The target is a LytTR family transcriptional regulator from Neolewinella, possibly only one domain of it; LytTR domains are known for binding DNA. The site poses a problem of charge. Arginines and lysines crowd the surface, a lone glutamate interrupts them, and a small greasy patch lies to one side. A binder must answer the positive charge, avoid adding its own in the wrong place, and still bury some nonpolar surface. The binder here is an antibody Fv, with heavy chain HC and light chain LC. Every structure and every outcome below is computed; none has been measured, and whether any variant really binds is unknown.

Target sequence: MAFQSGQLTITSDPRSPDPRRDRIYVHYKKRMTRIMTSEIRYVEANRAYCHLVTTDGREFTLSLSLGALERQLPQGNIIRIHRSYLANVLHIDGIGDKALRTGKKTLPLSRNCREELFRRIRVIGKG

Starting design, the first working design: VH: DVQLQESGPSLVKPSQTLSLTCSVTGDSIRDNYWSWIRKFPGNRLEYMGYVSHNGGTDYNPSLKSRISITRDTSKNQYYLDLNSVTTEDTATYYCANLDREYWGQGTLVTVSA VL: DIVLTQSPATLSVTPGNSVSLSCRASQSIDKFLHWYQQKSHESPRLLIKYASTLESGIPSRFRGRGRGTRFRLSINSVETEDFGMYFCQQSLDSLPTFGGGTKLEIK

Predicted starting complex, target first:
């Protein structure tokens, strides 16, 4: 005999967007500007500043160090790949021995950052 | 603004451990990578290794069995220990941050009996 | 290991003349090469980053170019303050390496 129940036919949608995890707000030209984390391609250290580059080519100069930015970024797909660079794993197009490619840009990949990168991607092996 | 200052002995005997301190003011060593670099009497520069923002290290393979780089974030200092020195370790030692382009003034360490 | 070979080892030049220094990498390092100047009793000073980008505050008589394995630093109209050592440095590897240096001295 099957149960006749009004139980739960819909509640499989797990969550709504979390604005603390999927975006950041930066001061740029006297305004707070939203950047979706998915739009970030890479970040480059430059002395006391960082240059953040988006997938559509916008560039932001941020008045903080790369490490300071790294600590403030939400956990996700933007990781350290080299002492001078963060990269968004979602936008890495190729991975070589000492470098990776993201769009038209080649970035260095340090040996001690490879383990974390490979933990975040699926590599199809030879069967 | 940011200053790096090496300190430690100027004379070390062969087979001893060379220990140096880099004191950093004006910036936190929790960020970025902090390096030791040395210059030999013939003006050759050698990158020795770093301690990273998360405490990870990597060392020049030629030194890997003898070198240790550590940090103390509460004192804003990082350190070099080079074991079993010989006269060939005589050099000027620099602490540095290559990304931020900071260099200490350098300290000459002579290894001599 | 990425080896950087600089040539010549020594350049003698009369102030006012121009010079060019070479740095050759043992494997491709793309644009991840930097040029430093070091005068006696001073720490190294960055001149050129990423092969061709002039560092802020460096005179425009310094120019860098190259990509891959061959790089050059040019100094147009050498001034007396330019004498000293010049080093190239690669940043492709997590552990940088330096070239052996070129000494620029007065003729």
């Amino acid at each position: 005999m099957a149960f006749q129940s009004g139980q739960l036919t819909i509640t499989s949608d797990p969550r709504s967007p979390d604005p603390r995890r999927d975006r950041i707000y930066v001061h740029y030209k006297k305004r707070m500007t939203r950047i979706m984390t998915s739009e970030i391609r890479y970040v480059e250290a430059n002395r006391a500043y960082c240059h953040l580059v988006t997938t559509d080519g916008r560039e932001f100069t941020l008045s903080l160090s790369l490490g300071a930015l790294e600590r403030q970024l939400p956990q996700g797909n933007i990781i350290r790949i080299h002492r001078s660079y963060l990269a968004n794993v979602l936008h890495i197009d190729g991975i070589g021995d000492k470098a990776l490619r993201t769009g038209k840009k080649t970035l260095p990949l340090s040996r001690n950052c490879r383990e974390e990168l490979f933990r975040r991607i699926r590599v199809i092996g030879k069967g | 603004d940011v200053q790096l200052q090496e300190s430690g002995p100027s004379l070390v005997k062969p087979s001893q451990t060379l220990s140096l301190t880099c004191s950093v003011t004006g910036d936190s060593i929790r960020d970025n990578y902090w390096s030791w670099i040395r210059k030999f009497p013939g003006n050759r520069l050698e990158y020795m290794g770093y301690v990273s923002h998360n405490g990870g290290t990597d060392y020049n393979p030629s030194l890997k069995s003898r070198i240790s780089i550590t940090r103390d974030t509460s004192k804003n200092q990082y350190y070099l220990d080079l074991n079993s020195v010989t006269t060939e370790d005589t050099a000027t030692y620099y602490c540095a941050n290559l990304d931020r382009e900071y260099w200490g003034q350098g300290t000459l360490v002579t290894v001599s009996a | 290991d990425i080896v950087l070979t600089q040539s010549p080892a020594t350049l003698s030049v009369t102030p006012g003349n121009s010079v060019s220094l070479s740095c050759r990498a043992s494997q491709s390092i793309d644009k991840f090469l930097h040029w430093y100047q070091q005068k006696s009793h001073e720490s190294p000073r960055l001149l050129i980053k990423y092969a061709s980008t002039l560092e802020s505050g460096i005179p425009s008589r310094f120019r860098g170019r190259g990509r891959g394995t061959r790089f050059r630093l040019s100094i147009n109209s050498v001034e007396t303050e330019d004498f000293g050592m010049y080093f190239c440095q690669q940043s492709l590897d997590s552990l940088p390496t330096f070239g052996g240096g070129t000494k620029l001295e007065i003729k």

Residues are numbered sequentially along each chain, not by an antibody scheme. Each variant is compared with the working design of the moment.

## Trial 1: HC Y33L + R100K

This pair of substitutions, in CDR-H1 and CDR-H3, is predicted to be severely damaging, so the working design stays. In it, HC Tyr33 lies against target Arg83, while the side chain of HC Arg100 hydrogen-bonds to the backbone of target Arg47 and covers Arg47 and Ala48. The variant gives no reliable pose, so its new contacts can't be read. Leu33 lacks the aromatic ring, whereas Lys100 keeps the positive charge; losing the ring may matter, but the pair can't be separated.

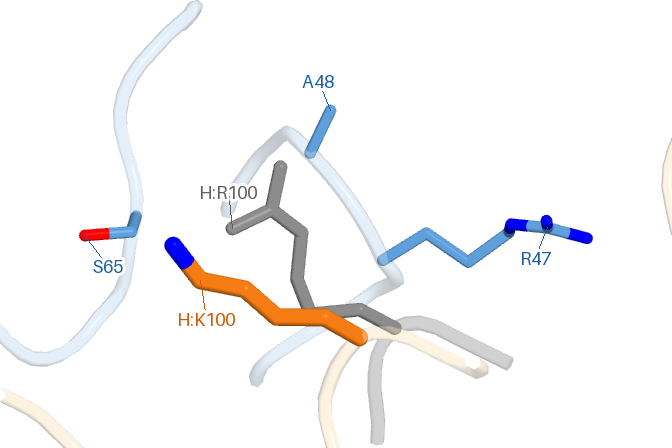
HC R100K near target Arg47, Ala48 and Ser65, with the old side chain in gray, the new one in orange and the target's residues in blue. Throughout, dashed lines are the polar contacts of just the one model drawn; only those that persist from model to model count as bonds in the text.

## Trial 2: HC D58P + E101D

Computed to be strongly unfavorable, this variant is not carried forward. HC Asp58, in CDR-H2, forms a salt bridge with target Arg111, and HC Glu101, in CDR-H3, rests on target Arg47. Once more the model settles on no dependable pose. Proline has no charge to offer Arg111, while Asp101 is shorter than glutamate but still acidic. The lost salt bridge is a plausible cause, though not an isolated one.

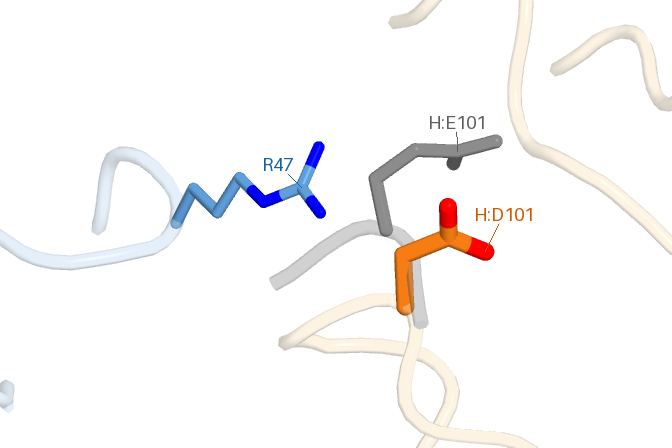
HC E101D beside target Arg47.

## Trial 3: LC S94D

This single CDR-L3 substitution is predicted to be tolerated, with no real change in rank, and the working design is kept. LC Ser94 merely touches target Ser110. Asp94 keeps that contact and adds a hydrogen bond to Ser110, while both its backbone and its side chain hydrogen-bond to target Arg83. Elsewhere, HC Asp99 loses its packing on Arg83, and LC Lys31 comes near target Lys105, a like charge. These losses may offset the gains.

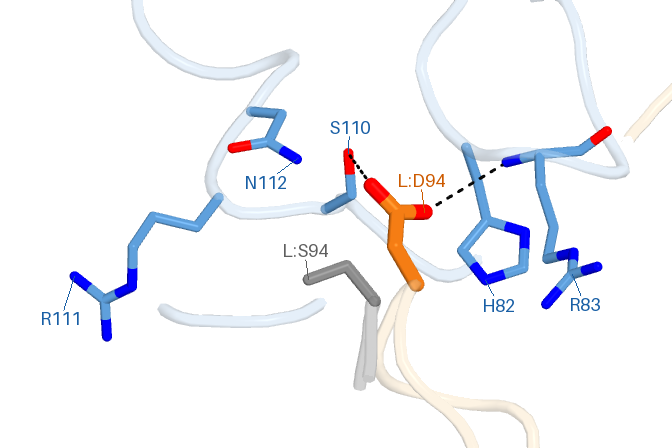
LC S94D with target His82, Arg83, Ser110, Arg111 and Asn112.

## Trial 4: HC N54K

A predicted gain follows this CDR-H2 substitution, and Lys54 enters the working design. HC Asn54 has no steady partner on the target. Lys54 makes only marginal contact with target Glu70, yet its positive charge suits that acid, so attraction without close packing is a reasonable inference. LC Lys31 again sits near target Lys105, which should not help.

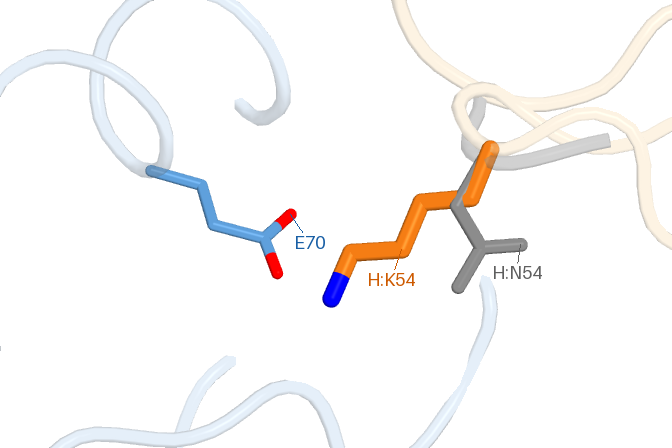
HC N54K facing target Glu70.

## Trial 5: HC D31F + LC S91N

The variant ranks worse in silico, and the working design is unchanged. HC Asp31, in CDR-H1, packs against target Gly67 and Ala68 and forms a salt bridge with Arg71. Phe31 keeps the packing, extends it to Arg71 and gains a backbone-to-backbone hydrogen bond with Gly67, but the salt bridge is gone. In CDR-L3, Asn91 preserves the backbone hydrogen bond of LC Ser91 to target His82 and adds one to Arg83. The missing charge pair is the likeliest reason, though the two substitutions were tested together.

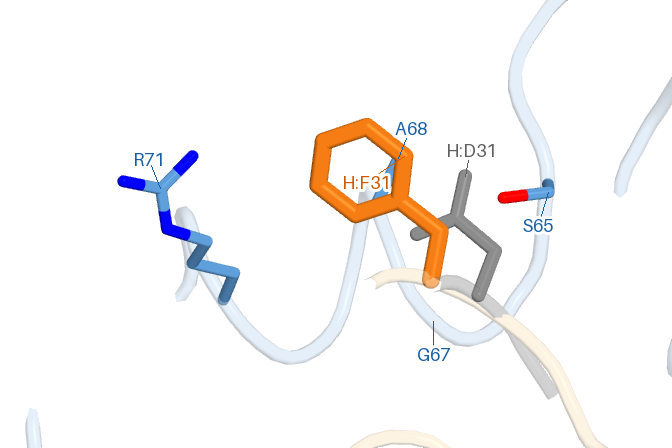
HC D31F among target Ser65, Gly67, Ala68 and Arg71.

## Trial 6: LC L92H

Here the model computes a large loss from one CDR-L3 substitution, which is not adopted. LC Leu92 packs against target Lys98 and Pro108. With His92 no trustworthy pose emerges. Histidine is more polar than leucine, so it probably suits the nonpolar contact with Pro108 less well.

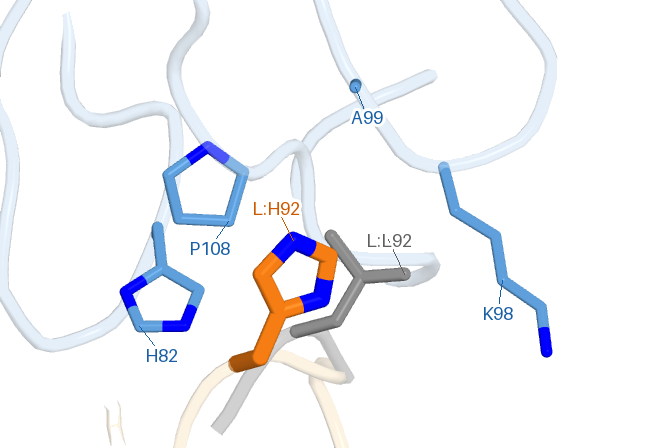
LC L92H near target His82, Lys98, Ala99 and Pro108.

## Trial 7: HC K54Y

Replacing the lysine gained in Trial 4 is predicted to be badly damaging, so Lys54 stays. On paper Tyr54 does more than Lys54: it hydrogen-bonds to target Glu70 and packs on it. LC Ser94 and Pro96 also gain contacts with target Arg83, while HC His53 loses its packing on Arg80. The contacts don't account for so large a drop. One inference fits both trials at this position: a positive charge near Glu70 is worth more than neutral contact.

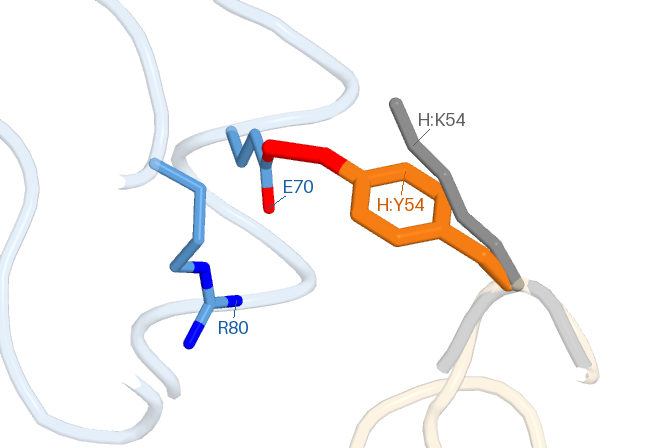
HC K54Y with target Glu70 and Arg80.

## Trial 8: LC D93Y

This CDR-L3 variant greatly underperforms the working design in silico and is set aside. LC Asp93 packs on target Lys98 and forms a salt bridge with it. Tyr93 yields no confident placement. Tyrosine may pack on a lysine, but it cannot replace the negative charge, and that loss is the probable problem.

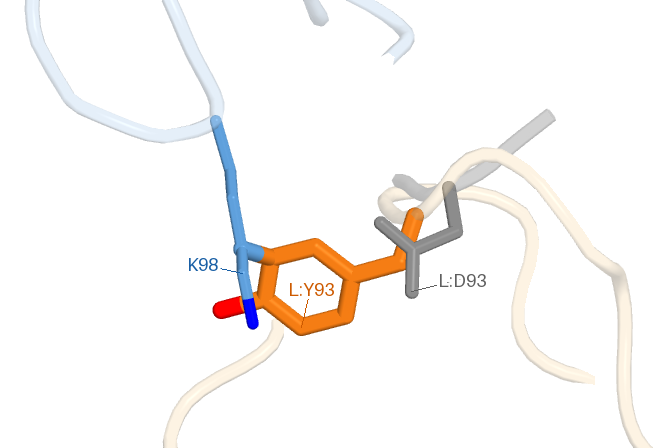
LC D93Y beside target Lys98.

## Trial 9: HC T57R + L98F

The pair is computed to be unfavorable, and neither substitution is kept. HC Thr57, in CDR-H2, has a slight contact with target Asn112, which Arg57 loses. HC Leu98, in CDR-H3, packs on target Arg83, whereas Phe98 hardly reaches it. Weaker contact at both positions fits the result, but their shares are unknown.

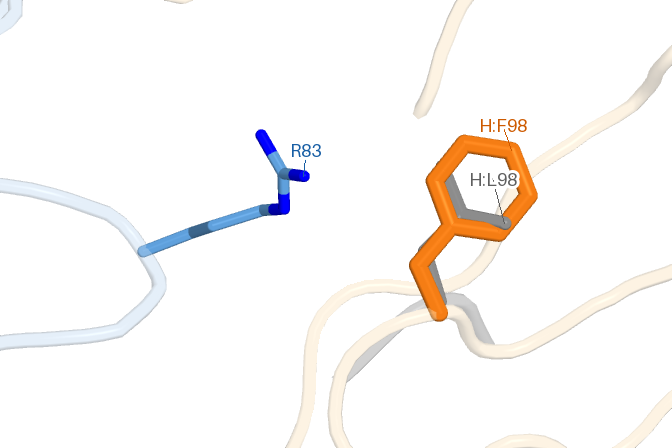
HC L98F near target Arg83.

## Trial 10: HC G56K + D99I

This variant outperforms the working design in silico and replaces it. HC Gly56, in CDR-H2, has no steady target contact, and neither does Lys56. HC Asp99, in CDR-H3, has many: a salt bridge with target Arg83, a hydrogen bond to Ser84, packing on both, and a backbone-to-backbone hydrogen bond with Arg47. Ile99 retains only packing on Arg83, and HC Arg100 loses its hydrogen bond to the Arg47 backbone. The contacts therefore don't explain the gain, and neither substitution can claim it.

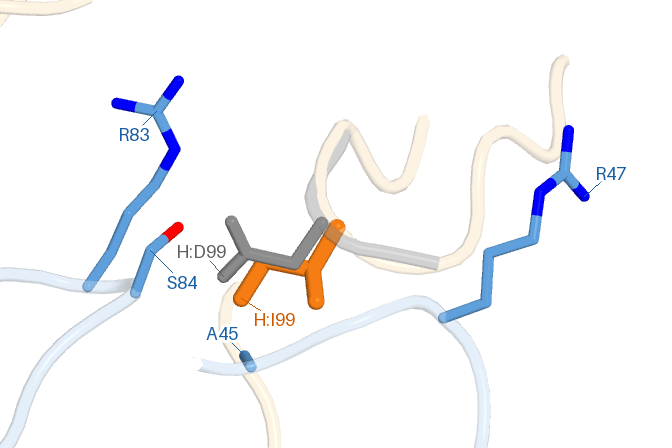
HC D99I with target Ala45, Arg47, Arg83 and Ser84.

## Trial 11: HC Y50D + H53R

Both substitutions fall in CDR-H2, and together they are predicted to be highly damaging; the working design holds. HC Tyr50 hydrogen-bonds to target Asn112, and HC His53 hydrogen-bonds to Glu70 and Arg80. The variant has no pose worth interpreting. Arg53 could suit Glu70 but would bring more positive charge toward Arg80, which may contribute. The effect of Y50D remains unseparated.

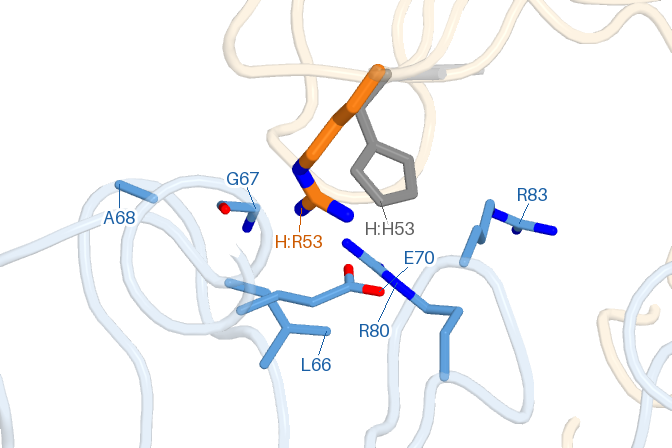
HC H53R, laid onto the earlier design's pose, with target Leu66, Gly67, Ala68, Glu70, Arg80 and Arg83.

## Trial 12: HC E101T + LC S94V

A steep predicted loss leaves the working design as it was. HC Glu101 lies against target Arg47, and LC Ser94 against target Ser110. No usable pose results. Thr101 gives up a negative charge beside an arginine, and Val94 puts a nonpolar side chain beside a polar serine. Either could hurt, and the trial cannot say which does.

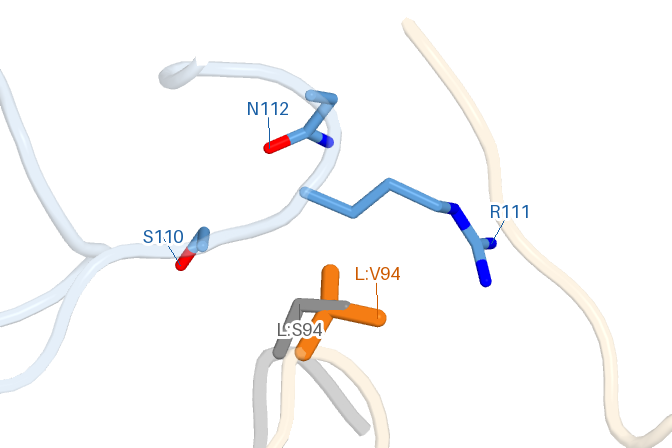
LC S94V near target Ser110, Arg111 and Asn112.

## Trial 13: LC S94D

The substitution from Trial 3, now tested on the newer working design, ranks level with it in silico and is not carried forward. Asp94 still packs on target Ser110, but this time it forms a salt bridge with Arg111 and a side-chain hydrogen bond to the Arg111 backbone. LC Pro96 also packs on target Arg83. The richer contacts don't explain the flat outcome.

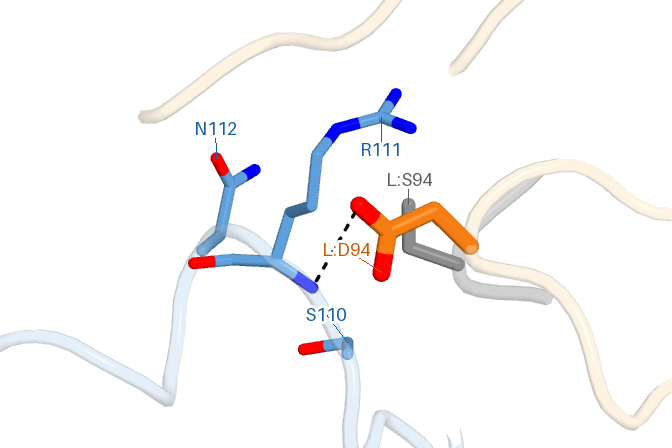
LC S94D with target Ser110, Arg111 and Asn112.

## Trial 14: LC S94D + P96N

These two CDR-L3 substitutions together are predicted to be advantageous, and both join the working design. Asp94 now packs on target His82 and Ser110, hydrogen-bonds to Ser110, and makes a backbone hydrogen bond to Arg83. Pro96 has only a faint contact with Arg83, while Asn96 hydrogen-bonds to it. HC Leu98 regains packing on Arg83, though LC Asp93 loses packing on Lys98. Since S94D alone changed nothing on this same background, the gain depends on P96N, at least alongside Asp94. Its polar side chain offers Arg83 a partner that proline's cannot.

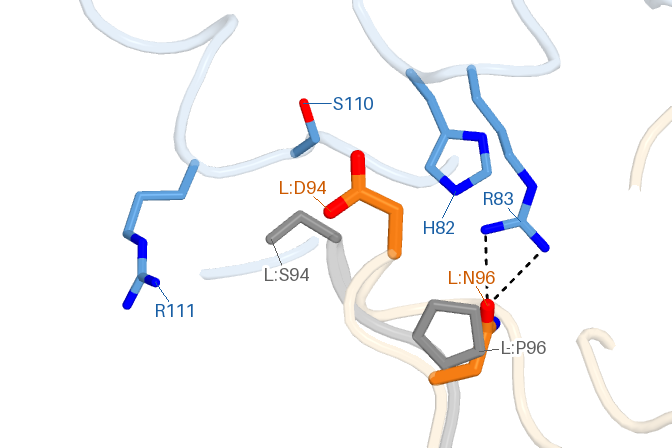
LC S94D and P96N with target His82, Arg83, Ser110 and Arg111.

## Trial 15: HC N32E + LC D30S

The computed outcome is neutral, so the working design is retained. HC Asn32, in CDR-H1, lacks a steady contact, and Glu32 only grazes target Ser65. LC Asp30, in CDR-L1, packs on target Thr106, a contact the smaller Ser30 loses. LC Asp94 gains a hydrogen bond to target His82, while HC Asp31 no longer packs on Ala68. Small gains and losses may simply cancel.

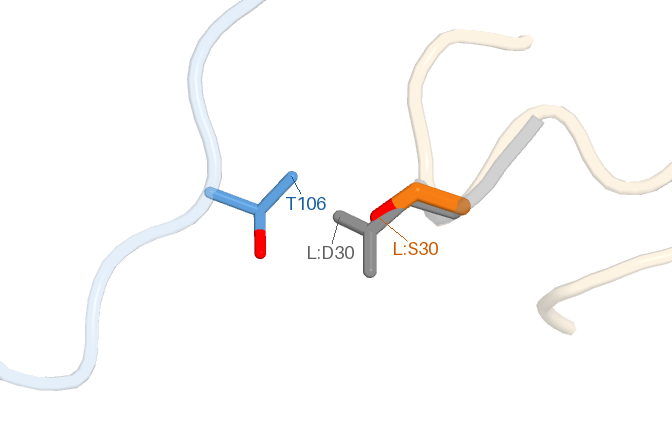
LC D30S near target Thr106.

## Trial 16: HC Y33P + LC F32W

This variant ranks far worse in silico and is rejected. HC Tyr33 packs on target Arg83, but Pro33, with no aromatic ring, scarcely meets it. LC Phe32, in CDR-L1, covers target Tyr85, Thr106, Leu107 and Pro108; the bulkier Trp32 keeps only Leu107 and Pro108. HC Leu98 also loses its packing on Arg83. Reduced packing on both chains fits the drop, without showing which substitution matters more.

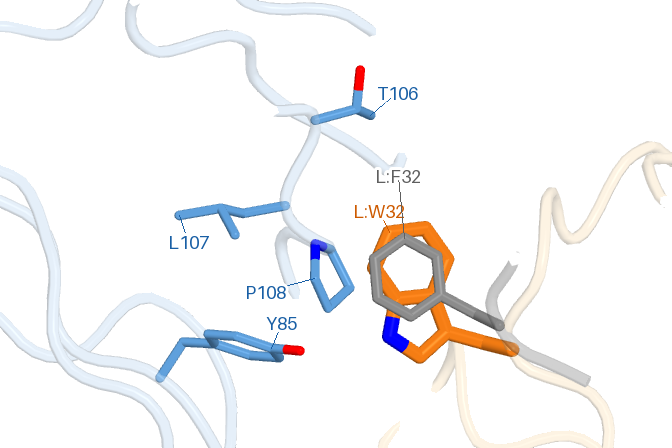
LC F32W with target Tyr85, Thr106, Leu107 and Pro108.

## The overall best and what this target wants

The best design is the variant from Trial 14. It carries HC N54K, G56K and D99I with LC S94D and P96N, and is predicted to rank far better than the start.

Final design: VH: DVQLQESGPSLVKPSQTLSLTCSVTGDSIRDNYWSWIRKFPGNRLEYMGYVSHKGKTDYNPSLKSRISITRDTSKNQYYLDLNSVTTEDTATYYCANLIREYWGQGTLVTVSA VL: DIVLTQSPATLSVTPGNSVSLSCRASQSIDKFLHWYQQKSHESPRLLIKYASTLESGIPSRFRGRGRGTRFRLSINSVETEDFGMYFCQQSLDDLNTFGGGTKLEIK

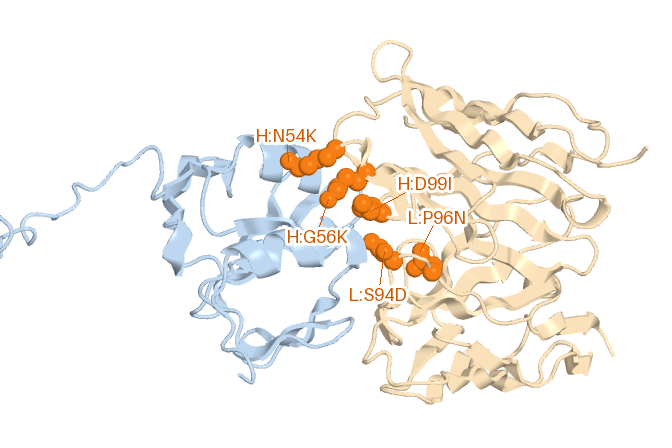
The whole final complex, with the target in pale blue, the binder in pale orange and the side chains that differ from the start as orange spheres.

The predictions favor acids opposite the target's basic residues. LC Asp93, facing Lys98, has the clearest support, because its loss was tested alone. HC Asp31 opposite Arg71, HC Asp58 opposite Arg111 and HC Glu101 beside Arg47 look similar, but they were changed only in pairs. Glu70 calls for the reverse: at HC 54, lysine is favored over both asparagine and tyrosine.

The greasy patch wants nonpolar side chains. Leucine is favored at LC 92, and phenylalanine probably at LC 32. Around Arg83, HC Tyr33 seems worth keeping, since both replacements sat in losing pairs, and LC Asn96 adds a useful polar partner when Asp94 is present. HC Tyr50 and His53 are best left alone until tested separately.

Some doubts remain. HC Ile99 came with Lys56, so its own value is unknown, and LC Asp94 alone is merely neutral. What to avoid is removing a charge that has a partner, putting a polar group at LC 92, or trusting contact counts alone: Tyr54 touched more of the target than Lys54 and still ranked far worse in the model.